Client: The site on my target, an HPr family phosphocarrier from Enterocloster, has a tryptophan in one of its loops. I am starting from an antibody Fv.

The target: MQVVSARVTEPVGFHARPAAVAVTQAGRFKCSVELRYKDRTADMKSIIQIMKMGIPWDAQIEICCAGEDEKEAAEVIGRTMREKGLIE

The starting design: VH: QVQLQQPGAELVKPGASVKLSCKASGYTFTDAQIHWVKQRPGRGLEWIGRINADTDYTKYNEKFKSKATLTVDKPSSTAYMQLSSLTSEDSAVYYCARTMTIGIFMFDYWGQGTTVTVSS VL: QAVVTQESALTTSPGETVTLTCRSSTGAVTDSNYANWVQEKPDHLFTGLIGGTSNRVPGVPARFSGSLIGNKAALTITGAQTEDEAIYFCALWINKLIVFGGGTKLTVL

Consultant: That tryptophan is W57. Target residues take no prefix, while H: and L: mark the binder's heavy and light chains, each numbered sequentially. All the structures and outcomes here are computed, and none is measured. The starting design is the baseline until a variant improves on it.

Client: What about N to K at position H:52, I to R at H:102 and Y to N at L:34?

Consultant: Together they are predicted to destabilize the complex severely, leaving no reliable binding mode. In the baseline, H:N52 hydrogen-bonds to D58 and the W57 backbone, H:I102 rests against H15, G54, I55 and P56, and L:Y34 meets E10, P11 and V12. Any of the three replacements could be responsible.

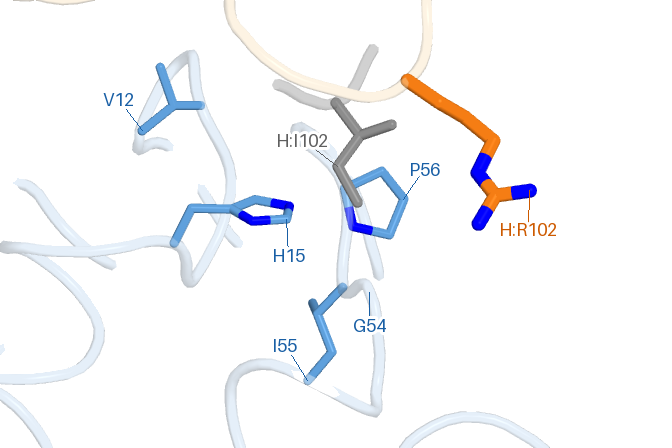
I to R at H:102 near V12, H15 and G54 to P56, with the old side chain gray, the new one orange and target residues blue. Each close-up shows one of several predicted models, with close polar atoms joined by dashes; the discussion ignores those that don't recur across predictions.

Client: And I to M at position H:102, alone?

Consultant: Predicted stability is essentially unchanged, so the baseline stays. Methionine, also hydrophobic, lets this CDR-H3 position cover the same target residues.

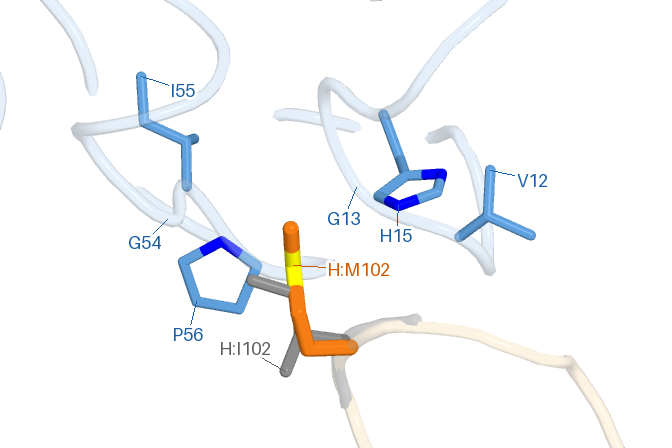
I to M at H:102, with V12, G13, H15 and G54 to P56.

Client: Suppose that methionine comes with N to R at position H:52 and T to L at H:55?

Consultant: This variant is predicted to destabilize the complex greatly, and its placement is uncertain. Methionine alone is tolerated, so suspicion falls on CDR-H2, where H:T55 only grazes D58 and a long arginine may be unable to reproduce the hydrogen bonds of H:N52.

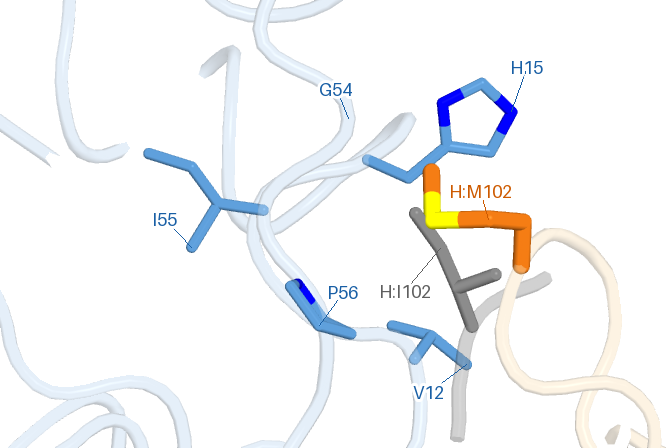
I to M at H:102, with V12, H15 and G54 to P56.

Client: How does I to K at position H:104 fare?

Consultant: It is predicted to stabilize the complex and becomes the baseline. The isoleucine has no consistent contact with the target, and the lysine merely brushes V12, so the contacts do not explain the gain.

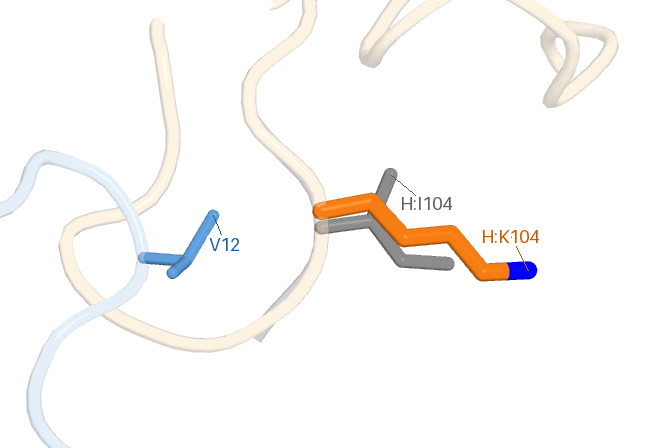
I to K at H:104, beside V12.

Client: What does Y to W at position L:34 do?

Consultant: The prediction is that it destabilizes the complex, so tyrosine stays in CDR-L1. Tryptophan still covers P11 and V12 and even reaches R17, but the hydrogen bond to E10 disappears. The extra surface apparently cannot make up for the tyrosine's hydroxyl.

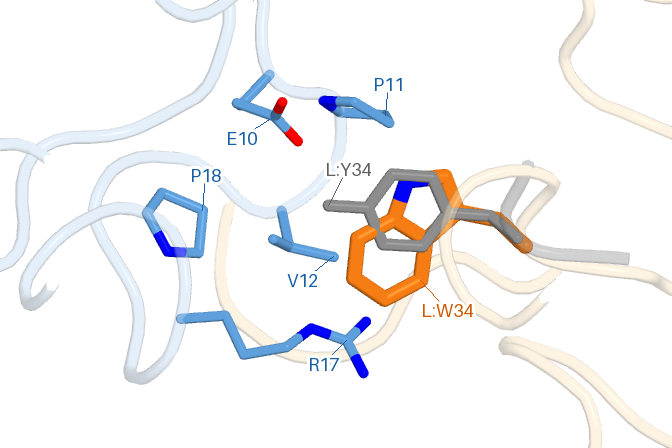
Y to W at L:34, with E10, P11, V12, R17 and P18.

Client: And D to S at position L:31?

Consultant: It is predicted to leave stability about where it is, and is not kept. The aspartate only skims R17, and serine makes no lasting contact, so there seems little to lose.

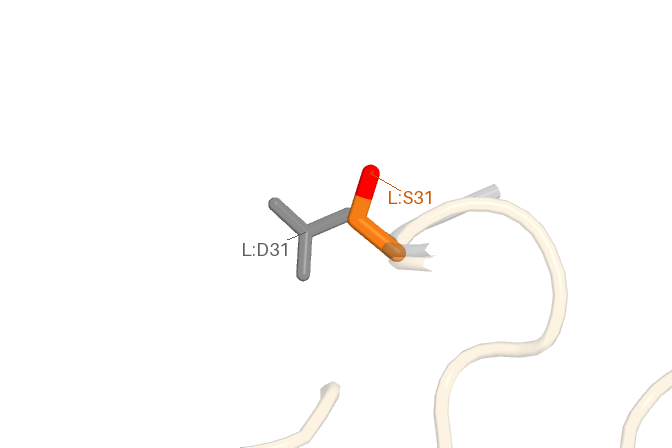
D to S at L:31, with no target residue near enough to draw.

Client: What happens with T to N at position H:99?

Consultant: That is predicted to destabilize the complex, so threonine stays. Its faint contact with W57 goes, and although H:H35 now meets W57, H:N52 loses its hydrogen bond to D58 and L:K96 leaves T9. Changes so widespread suggest that the threonine helps position the binding loops.

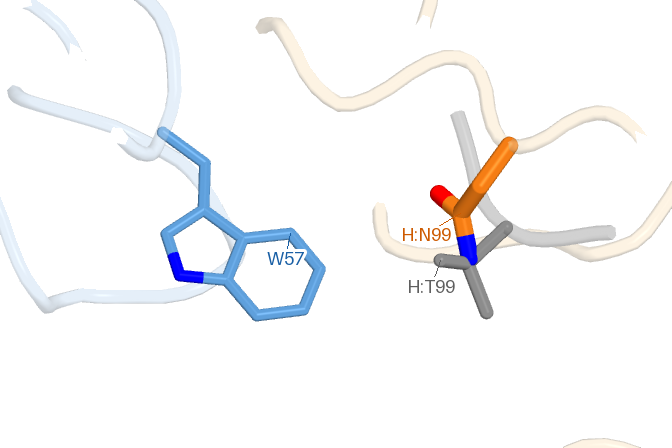
T to N at H:99, beside W57.

Client: What of Y to G at position L:34?

Consultant: Glycine is predicted to destabilize the complex sharply, with no dependable pose left. It offers neither a hydroxyl for E10 nor a ring for P11 and V12. Since tryptophan keeps a ring and costs less, both features probably matter.

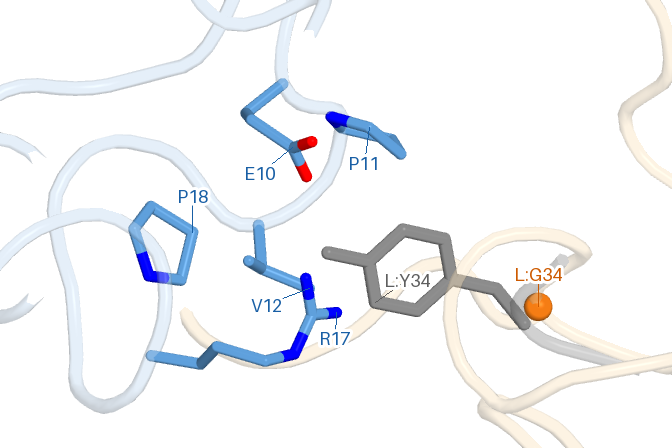
Y to G at L:34, laid onto the earlier design's pose, with E10, P11, V12, R17 and P18.

Client: How about K to D at position L:96?

Consultant: The charge reversal is predicted to destabilize the complex and is dropped. This CDR-L3 lysine lies against T9, hydrogen-bonds to the I87 backbone and forms a salt bridge with E88. Aspartate gives all that up and probably repels E88, while H:I102 also loses contact with P56.

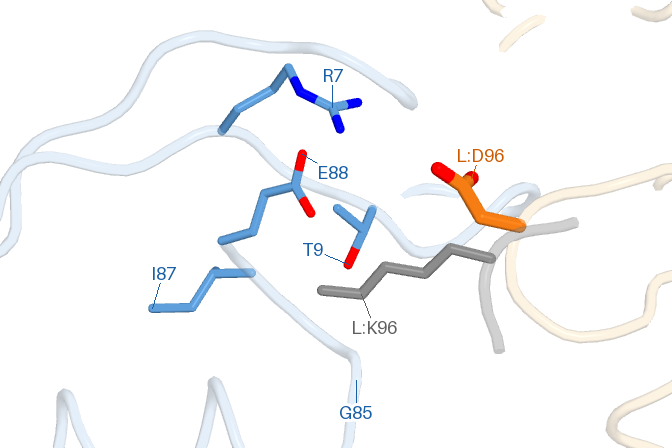
K to D at L:96, with R7, T9, G85, I87 and E88.

Client: Take T to A at position H:99, T to I at H:101 and S to N at L:32.

Consultant: The combination is predicted to destabilize the complex, so the baseline holds. H:I101 keeps the backbone hydrogen bond to W57 and adds contact with P56, and L:N32 hydrogen-bonds to R17, which serine only grazes in this baseline. H:A99 loses the light touch on W57. Removing that threonine may again be costly, but this variant cannot isolate it.

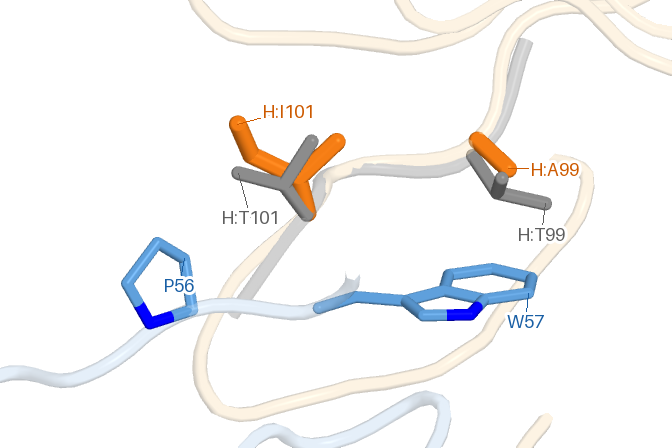
T to I at H:101 and T to A at H:99, with P56 and W57.

Client: And Y to E at position H:57?

Consultant: It is predicted to destabilize the complex by a wide margin. This CDR-H2 tyrosine hydrogen-bonds to R7 and lies across R7 and D58. Glutamate instead puts a negative charge near D58, a likely repulsion. The pose shifts, with H:W47 and H:K59 meeting W57 while H:Q33 loses both W57 and D58.

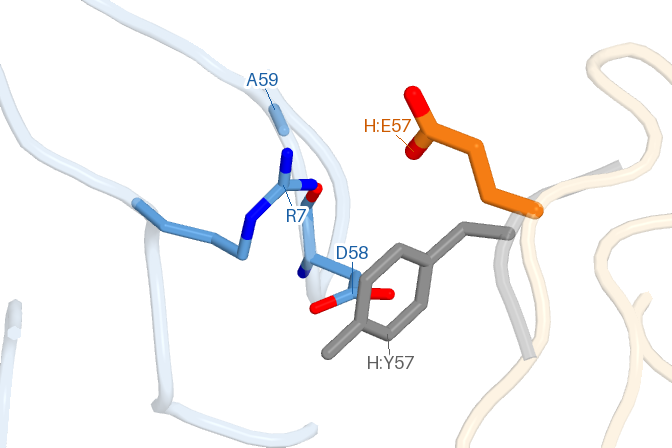
Y to E at H:57, with the old binder laid onto the new pose, near R7, D58 and A59.

Client: What about G to K at position H:103?

Consultant: This replacement is predicted to stabilize the complex, and it joins H:K104 in the baseline. The backbone hydrogen bond to V12 survives, and the new side chain settles against H15. That added surface, which glycine cannot supply, plausibly explains the gain.

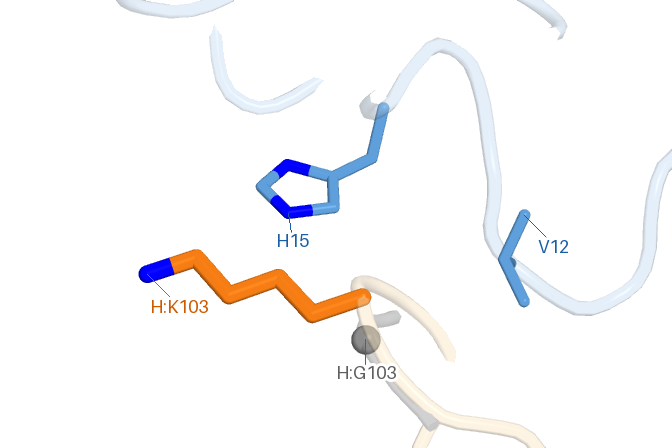
G to K at H:103, with V12 and H15.

Client: Consider Q to A at position H:33, S to D at L:32 and W to F at L:93.

Consultant: As a set they are predicted to stabilize the complex, and all three carry forward. L:D32 forms a salt bridge with R17. H:A33 gives up the glutamine's contacts with W57 and D58, and L:F93 keeps P11 but leaves W57, which H:H35 and H:T101 now meet. Charge pairing and a better fit around W57 are both plausible reasons, but no single replacement can take the credit.

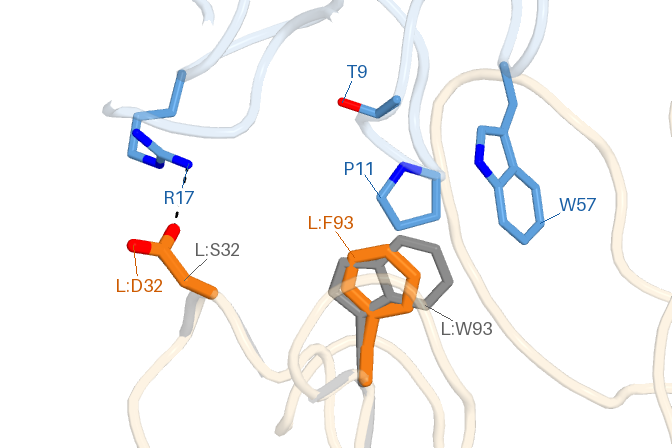
W to F at L:93 and S to D at L:32, with T9, P11, R17 and W57.

Client: How does F to V at position H:105 turn out?

Consultant: It is predicted to destabilize the complex heavily, so phenylalanine stays. Its ring spans P11 and W57, whereas valine touches P11 and V12. L:F93 picks up W57, but H:T101 loses its packing there and H:I102 leaves I55. Valine is probably too small to bridge the two target loops.

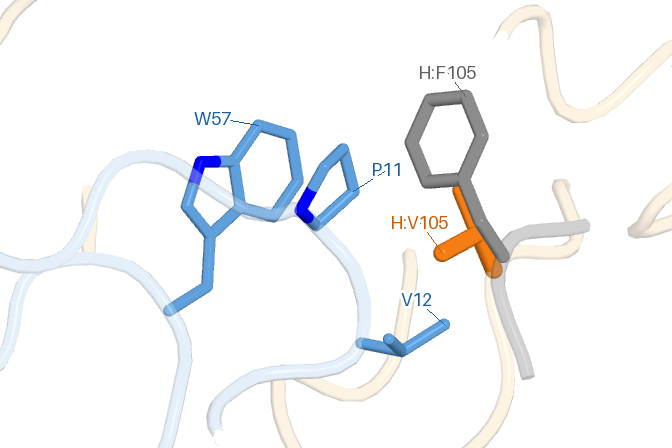
F to V at H:105, with P11, V12 and W57.

Client: And I to H at position H:102?

Consultant: The predicted effect on stability is negligible, and isoleucine is retained. Histidine holds G54 and P56 but not I55, and L:D32 ends up near the similarly charged E10. As with methionine, the position seems accommodating.

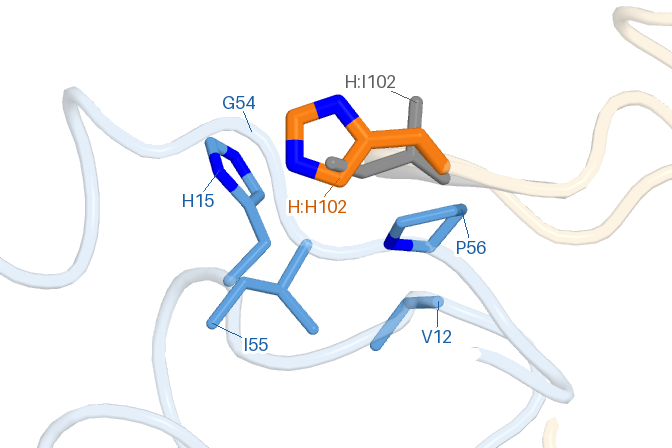
I to H at H:102, with V12, H15 and G54 to P56.

Client: What about T to G at position H:99, K to T at H:103 and F to L at L:93?

Consultant: They are predicted to destabilize the complex drastically, and no trustworthy pose remains. The variant alters residues that touch W57, H15 and P11, respectively, and their separate shares of the loss are unknown.

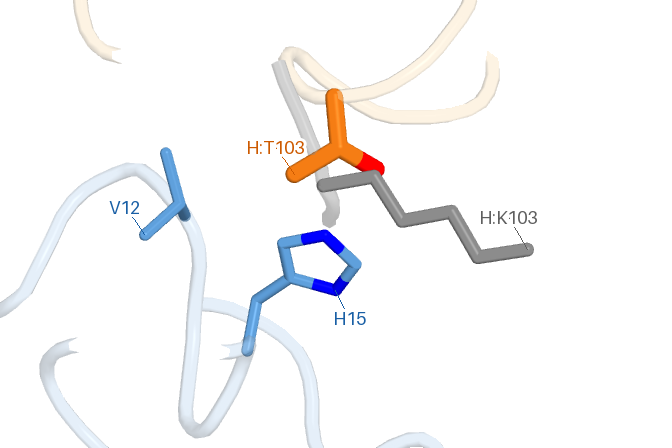
K to T at H:103, with V12 and H15.

Client: Which design is best overall?

Consultant: The current baseline, predicted to form a far more stable complex than the starting design. It carries H:A33, H:K103, H:K104, L:D32 and L:F93.

Its sequence: VH: QVQLQQPGAELVKPGASVKLSCKASGYTFTDAAIHWVKQRPGRGLEWIGRINADTDYTKYNEKFKSKATLTVDKPSSTAYMQLSSLTSEDSAVYYCARTMTIKKFMFDYWGQGTTVTVSS VL: QAVVTQESALTTSPGETVTLTCRSSTGAVTDDNYANWVQEKPDHLFTGLIGGTSNRVPGVPARFSGSLIGNKAALTITGAQTEDEAIYFCALFINKLIVFGGGTKLTVL

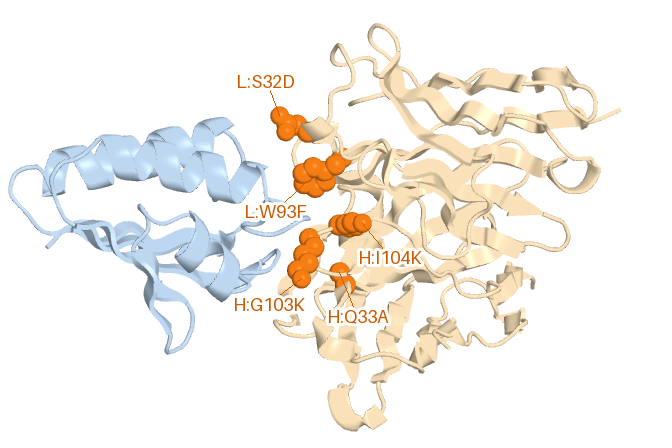
The final complex, with the target pale blue, the binder pale orange and side chains that differ from the start as orange spheres.

Client: So what does this target want from a binder?

Consultant: The predictions favor a large aromatic at H:105 spanning P11 and W57, and tyrosines that both pack and hydrogen-bond, at L:34 for E10 to V12 and at H:57 for R7 and D58. CDR-H3 makes backbone hydrogen bonds to W57 and V12, and does best with threonine at H:99 and lysines at H:103 and H:104. H:102 accepts isoleucine, methionine or histidine.

Around these, the modelled interface pairs opposite charges: L:K96 with E88, L:D32 with R17, H:R50 with D58 and H:D54 with K38. H:N52 also looks worth keeping, though it is only ever replaced in combination. The predictions argue against acidic side chains facing D58 or E88, and against shrinking the aromatics at L:34 and H:105.